The target is EutQ, an ethanolamine utilization protein from Hyphomicrobiales bacteria, or possibly one domain of it. Its binding site combines a helix near the end of the chain, the tail that follows, and neighbouring strands and loops bearing aromatic residues and arginines.

Target sequence: MQLSRLADRAVHADEIKKMTPSGIRKFEAGKVAFSPYGDGPGAASISRLVGPGDSTTMGAYLARFDGRSVAWTVRYDELIAGISGKFRLKSDGEVHELGPGDVLWIPEGTELEYQGDDAMVFISIAPVDWRARQAANLETGGEPA

The starting design is an 83-residue, three-helix minibinder: NKKMDRILDELEKLIAWQKAGPGPSASYVDRIDGLEIMRDALITILNNPKIPLTAKQRRRILRLIARANRALVEVKAAYAASQ

Here is the predicted structure of the unmutated complex.
């Protein structure tokens, strides 16, 4: 019941100030919210850390893969750093394994499958606003000459 | 007319893809962002007096906006349940 009235407490006003978008933010892997990712056998989950509301350039995620294969074609440049377990990226008939501390560079347009065995990875992408760019291109293509 | 129909075909595919789409950018928050972006693009087209639309195209845009809004309700509910 006390959660419905933030304005009733001065302490909550200070907490609201801490949410400025320009501040340094720590993400703890044990506390970030992961959501299910992909479908089929096994499991995968993902948590967005930095999105287009936070940054004008880059996006960032934590992701887990355990026995699930997720197919995708990246619409951005991507870096993946291994944190734990074994991550695998399948592309063009090749399998790229990534252990803790290893990094993969994945250029825009790459067709791939994300896979892993009890894996957690950090993912960075650029540009973060690729969806908005895609929509803007369609809007300008629809305007009269 | 055919150019606008092709644009609407592409927006329809993107709406469906955002609802279901795999990949790192298919997180619940990314799917919500993408659906809002595509719906807003449709609204911009609908409300732009410089873009000539047939009655059929206008009805289609309204249906696609409604579809995007229903998908938003569905994905937001799934996101809340996953928290």
């Amino acid at each position: 019941m006390q959660l419905s009235r933030l304005a009733d407490r001065a302490v909550h006003a200070d907490e609201i100030k801490k949410m400025t978008p320009s501040g340094i933010r720590k993400f703890e892997a044990g506390k970030v919210a992961f959501s299910p990712y992909g479908d089929g056998p096994g499991a995968a989950s993902i948590s967005r850390l930095v999105g287009p509301g936070d940054s004008t350039t880059m996006g960032a995620y934590l992701a887990r893969f355990d026995g699930r294969s997720v197919a995708w074609t990246v619409r951005y440049d991507e870096l993946i750093a291994g944190i734990s377990g074994k991550f695998r990226l399948k592309s063009d008939g090749e399998v790229h394994e990534l252990g803790p501390g290893d990094v993969l560079w994945i250029p825009e347009g790459t067709e791939l499958e994300y896979q892993g065995d009890d894996a957690m990875v950090f993912i960075s992408i650029a540009p973060v606003d690729w969806r908005a760019r895609q929509a803007a291109n369609l809007e300008t293509g629809g305007e009269p000459a | 007319n055919k150019k606008m129909d092709r644009i609407l075909d592409e927006l329809e595919k993107l709406i469906a893809w955002q609802k279901a789409g795999p990949g790192p950018s298919a997180s619940y928050v990314d799917r919500i962002d993408g659906l809002e972006i595509m719906r807003d693009a449709l609204i911009t087209i609908l409300n732009n007096p410089k873009i000539p639309l047939t009655a059929k195209q206008r009805r289609r845009i309204l249906r696609l906006i409604a579809r995007a809004n229903r998908a938003l309700v569905e994905v937001k509910a799934a996101y809340a349940a996953s928290q």

The binder's first two helices lie against the target helix running through W130, R131, L138 and E139, while the loop between them reaches target Y37, Y61 and W72. Every structure and outcome here is a computed prediction, with no experiment behind it. Each round changes the running best, initially the starting design, and is compared with it. Residues belong to the binder unless marked as the target's.

## Round 1: V29W/D33W

V29W/D33W ranks far lower than the starting design. Both positions on helix 2 originally face target R48, with V29 resting against it and D33 forming a salt bridge. The variant has no reliable pose. Lost charge pairing and added bulk are both plausible causes.

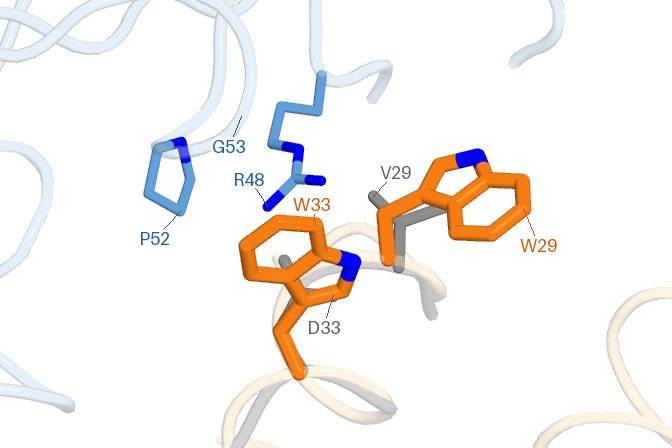
V29W and D33W overlaid on the earlier pose near target R48 and P52, with old side chains gray, new ones orange and target residues blue. Throughout, dashed lines are the polar contacts of just the one model drawn; only those that persist from model to model count as bonds in the text.

## Round 2: L11E/D33T

L11E/D33T is expected to be a much weaker binder. L11, on helix 1, makes a hydrophobic contact with target L138 that a charged glutamate would suit poorly, and threonine cannot replace the D33 salt bridge. Either could explain why no dependable complex emerges.

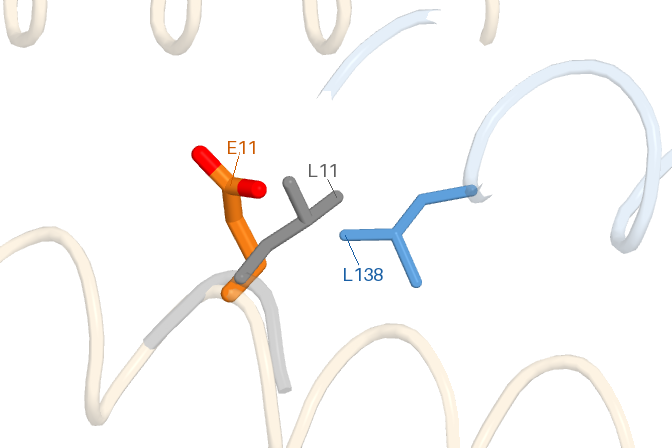
L11E overlaid on the earlier pose beside target L138.

## Round 3: I37F

The single change I37F ranks lower. I37 sits on helix 2 against target R131 and A132. A rigid ring may fit this spot less well than isoleucine, though the variant's placement is too uncertain to show it.

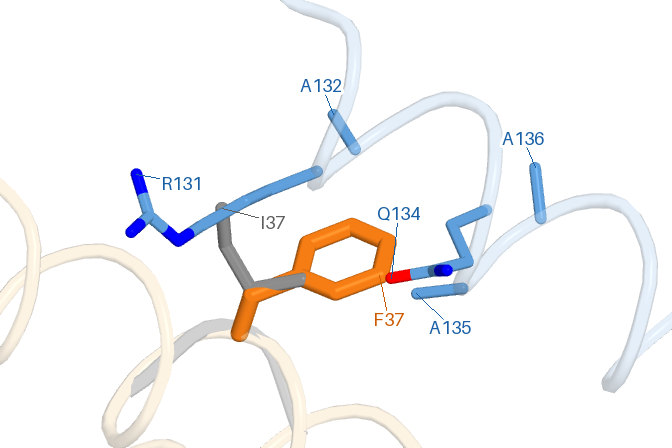
I37F overlaid on the earlier pose near target R131, A132 and A135.

## Round 4: W17Y/S25V/D33G

With W17Y/S25V/D33G, the design ranks far lower. Beforehand, W17 on helix 1 lies against target W72 and W130, and loop residue S25 hydrogen-bonds to target R131. The variant shrinks that ring, removes the serine hydroxyl and gives up the D33 charge. It has no trustworthy pose, and the three effects cannot be separated.

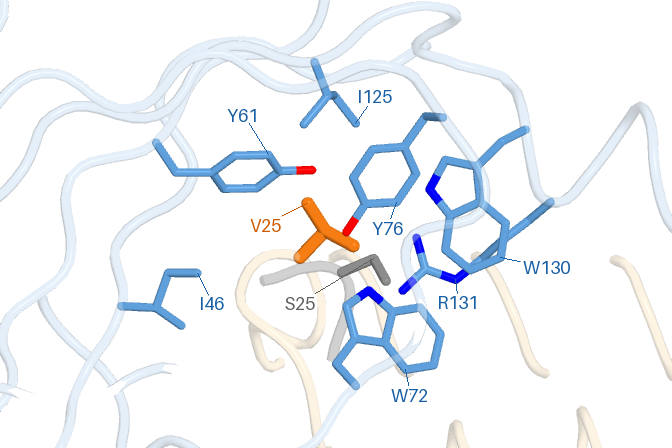
S25V among target Y61, Y76, W130 and R131.

## Round 5: D30A/D33F/S82T

Much weaker binding is expected from D30A/D33F/S82T. D30, on helix 2, normally bridges target R48 and R131 and hydrogen-bonds to target Y61. S82, on helix 3, only grazes target S35 and P36, so losing both aspartates is the likelier reason the binder cannot be placed reliably.

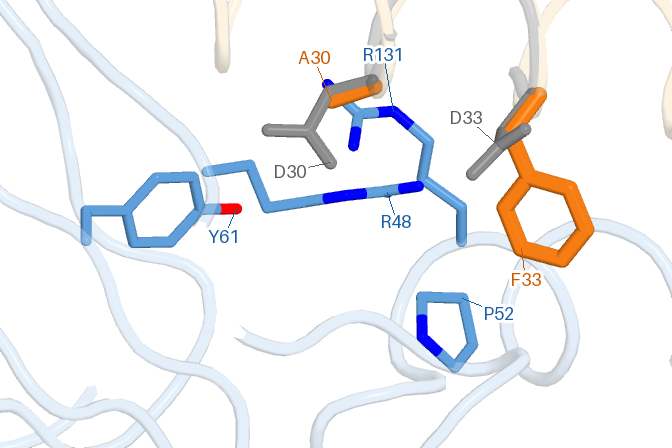
D30A and D33F overlaid on the earlier pose near target R48, Y61 and R131.

## Round 6: L14M/D30I

L14M/D30I also ranks far lower, and its pose is uncertain. L14, on helix 1, just brushes target Q134 and L138. Suspicion falls mainly on D30I, since isoleucine can supply neither the salt bridges nor the hydrogen bond of the aspartate.

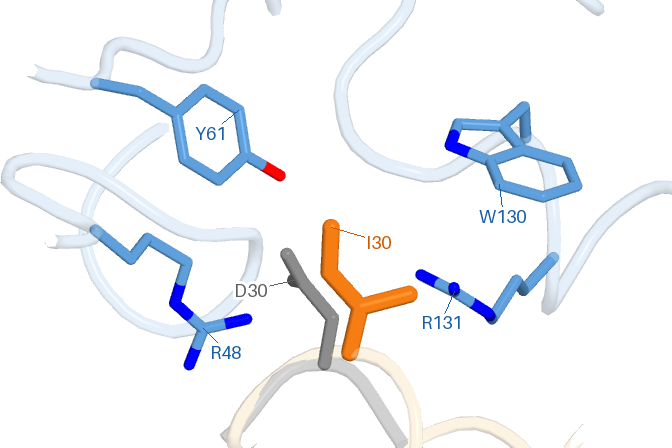
D30I overlaid on the earlier pose near target R48, Y61 and R131.

## Round 7: M38Y

M38Y ranks far higher and becomes the running best. On helix 2, methionine touches target A135, whereas tyrosine lies along target R131 and hydrogen-bonds to target Q134. A flat ring with a polar tip seems well matched to these long polar side chains. Elsewhere, R6 gains a salt bridge to target E143 and E10 meets target P144, while Q18 loses its hydrogen bond to target R131.

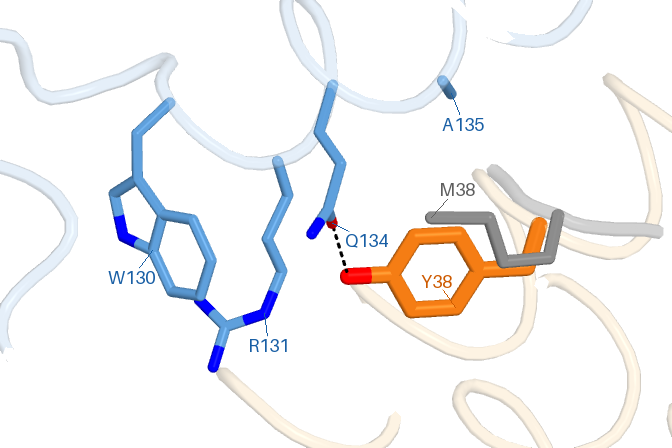
M38Y beside target R131, Q134 and A135.

## Round 8: L14R/P22G

L14R/P22G is expected to be a weaker binder than the running best. L14 now rests on target Q134. Arginine adds a hydrogen bond to that residue, but Y38 loses its own, and the new positive charge sits close to target R75, probably a repulsive arrangement. G22 only skims target G38 and may loosen the loop.

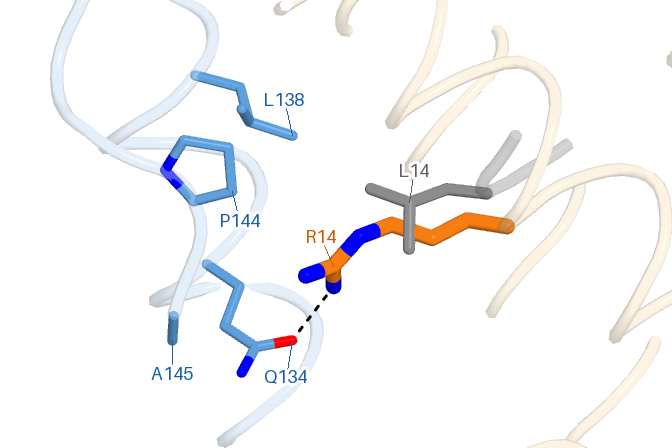
L14R near target Q134, L138 and P144.

## Round 9: I45N

On its own, I45N ranks lower. This helix 2 position trades packing against target E139 for hydrogen bonds to target T140 and the backbone of target L138. Meanwhile K3 and R6 let go of target G141 and E143. The new bonds, which must compete with water, apparently do not repay those losses.

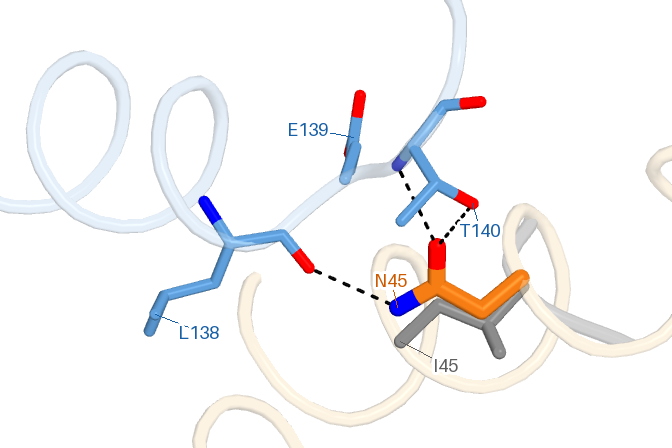
I45N beside target L138, E139 and T140.

## Round 10: D33P/I45W

D33P/I45W ranks far lower and yields no credible pose. Proline removes the salt bridge to target R48 and is likely to distort helix 2. Tryptophan may also be too large where I45 meets target E139.

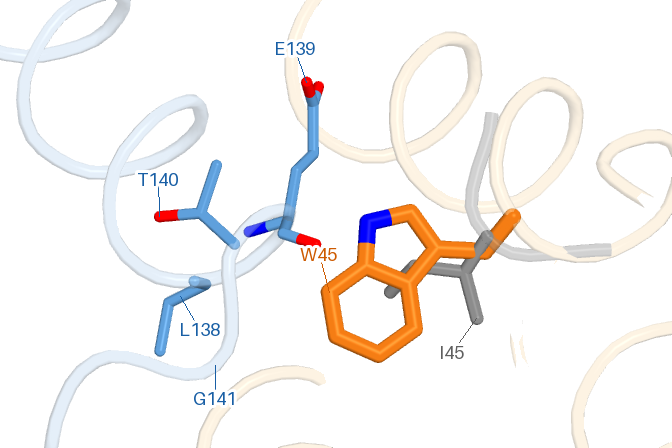
I45W overlaid on the earlier pose near target L138, E139 and T140.

## Round 11: L14F/Y38F/I45T

The expectation for L14F/Y38F/I45T is a much weaker binder. F14 extends beyond target Q134 to target R75 and W130. However, F38, though still against target R131, lacks the hydroxyl that bonded to target Q134, and T45 hardly reaches target E139. K3 and R6 again release the target's tail. Extra packing does not seem to compensate, although no single change can be blamed.

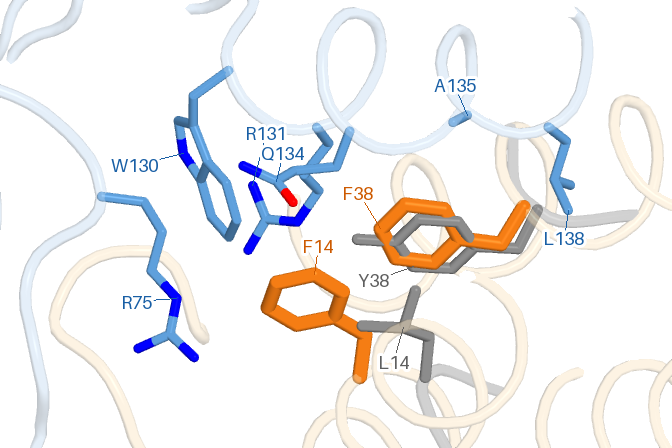
Y38F and L14F near target R75, W130, R131 and Q134.

## Round 12: I7L/D30A/D40S

I7L/D30A/D40S ranks far lower, with no reliable placement. In the running best, I7 on helix 1 contacts target L138 and G141, and D40 on helix 2 only grazes target E139. Removing the D30 network is the likeliest cause, consistent with rounds 5 and 6.

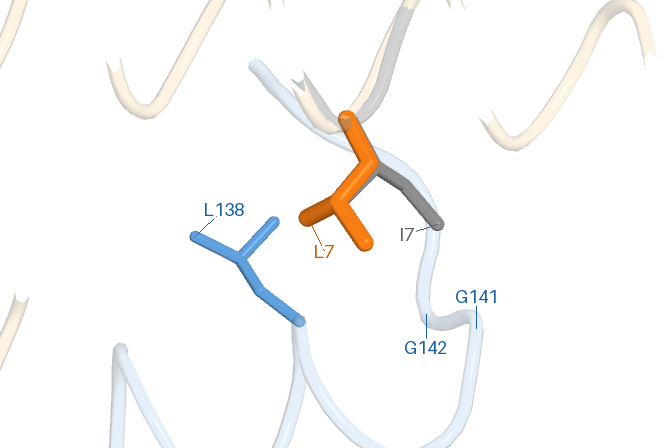
I7L overlaid on the earlier pose near target L138 and G141.

## Round 13: R6N/P22N/Y38N

R6N/P22N/Y38N is expected to bind much more weakly. On helix 1, N6 loses the salt bridge to target E143. N38, probably too short to stand in for tyrosine, gives up target R131 and Q134 for a faint touch on target A135. In the loop, N22 merely brushes target G38 and D39.

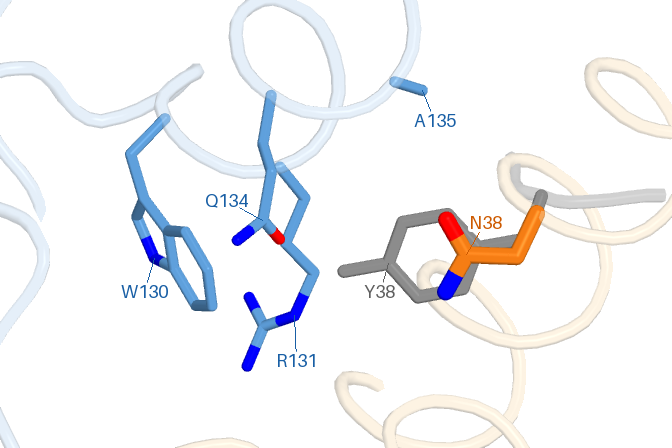
Y38N near target R131, Q134 and A135.

## Round 14: P22V/S25P/V29E

P22V/S25P/V29E ranks higher, and all three changes are carried forward. V22 settles against target G38 and D39, where proline had no lasting contact. S25 had been only skimming target Y37, while P25 nestles against target Y61 and Y76 and bonds through its backbone to target R131. E29 has less contact with target R48 than valine did.

Elsewhere, G21 bonds to the backbone of target G38, E10 pairs with target R75 and Q18 regains target R131, though R6 loses its salt bridge. A better-fitting loop is a reasonable explanation, but no change is isolated.

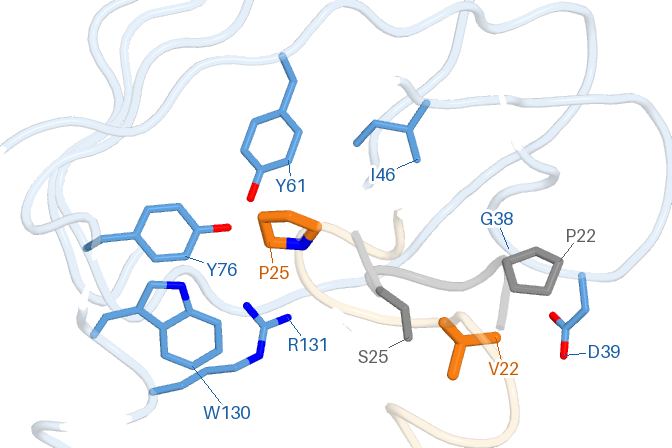
S25P and P22V near target G38, D39, Y61 and Y76, with the old binder overlaid on the new pose.

## Round 15: E10G/P24M/T44S

E10G/P24M/T44S ranks lower. P24 lies on target W72 and W130, and methionine reaches further, to target Y37, I46, F65 and Y114. But G10 forfeits the salt bridge to target R75 and may destabilize helix 1, S44 on helix 2 loses target E139, and K3 and I7 leave target G141. These losses may outweigh any benefit in the loop.

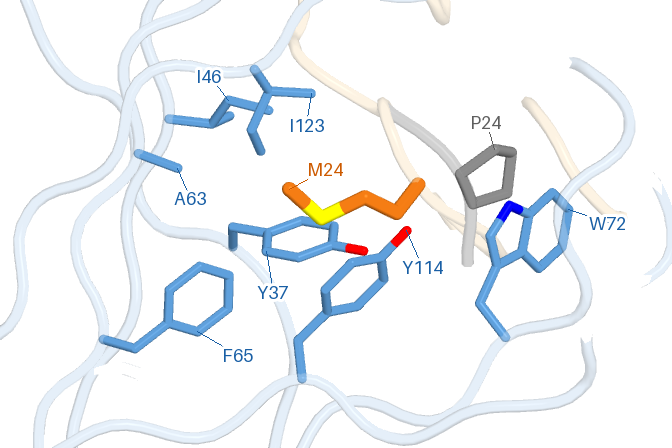
P24M among target Y37, I46, F65, W72 and Y114.

## Round 16: L14M/T44R

L14M/T44R is expected to be a stronger binder and becomes the running best. Position 14 moves from target Q134 to target W72 and W130, whose rings suit a flexible methionine. R44 keeps threonine's contact with target E139 and adds a salt bridge. R6 also recovers target E143, and E10 bonds to target Q134. Either change may be responsible, and the result supports D30I as the problem in round 6.

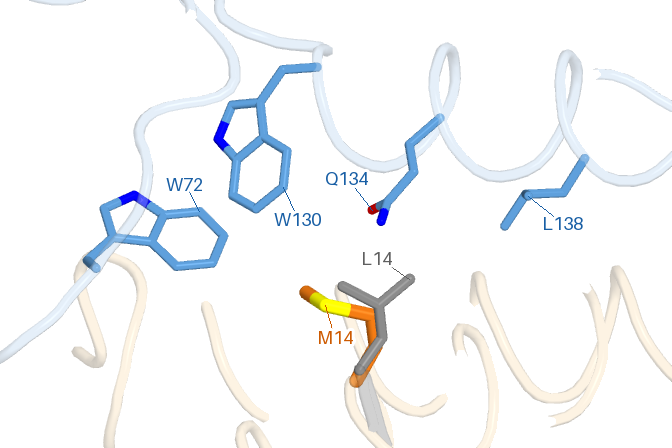
L14M near target W72, W130 and Q134.

## Round 17: P25F/I37F

P25F/I37F ranks far lower. F25 keeps proline's partners and adds others, including target I46, E78 and I123, while F37 meets target R131 and A132 just as isoleucine does. R6 loses target E143, and A41 shifts from target E139 to target A135. The contacts do not readily explain so large a drop, though I37F alone also ranked lower.

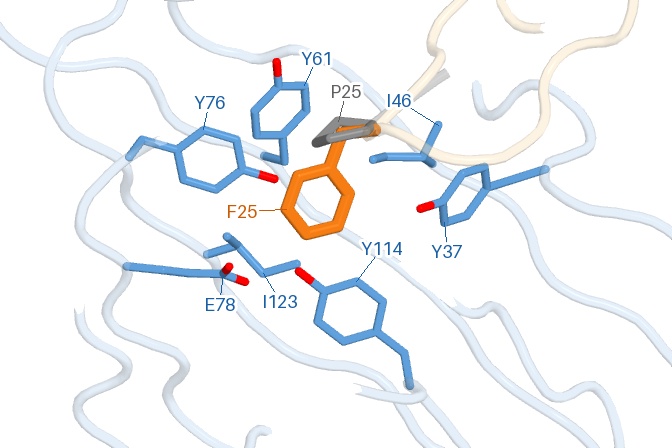
P25F among target Y37, I46, Y61, Y76 and E78.

## The best design and what the target favors

The best design comes from round 16, carries L14M/P22V/S25P/V29E/M38Y/T44R and ranks far higher than the start.

Its sequence: NKKMDRILDELEKMIAWQKAGVGPPASYEDRIDGLEIYRDALIRILNNPKIPLTAKQRRRILRLIARANRALVEVKAAYAASQ

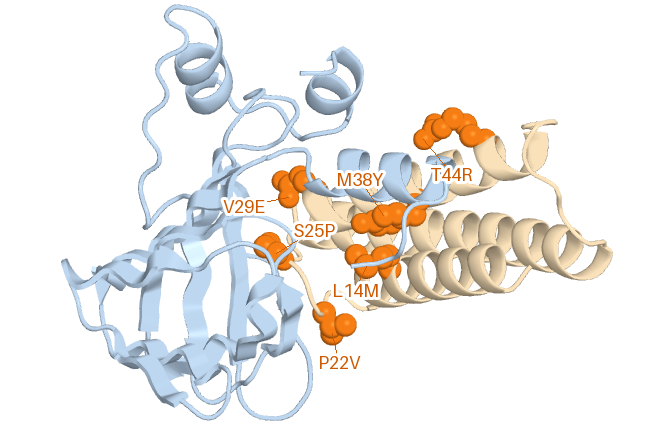
The whole final complex, with the target pale blue, the binder pale orange and side chains that differ from the start as orange spheres.

The predictions favor aspartates at binder positions 30 and 33, the first engaging target R48, R131 and Y61 and the second target R48. Every variant lacking either ranks far lower, although each also carries other changes. Tyrosine at 38 has the clearest individual support, offering a ring for target R131 and a hydroxyl for target Q134. On the same helix, isoleucine is preferred to phenylalanine at 37 and to asparagine at 45.

Evidence from combined changes favors compact nonpolar residues in the loop (V22, P24 and P25), methionine at 14 against the target's tryptophans, and complementary charges around the edge: R6, E10 and R44 opposite target E143, R75 and E139.

The predictions argue against removing the central acids, placing a positive charge near target R75, or loosening helix 1 from the target's tail. They also advise caution with larger side chains at 24 and 25, where variants that touch more of the target still rank lower.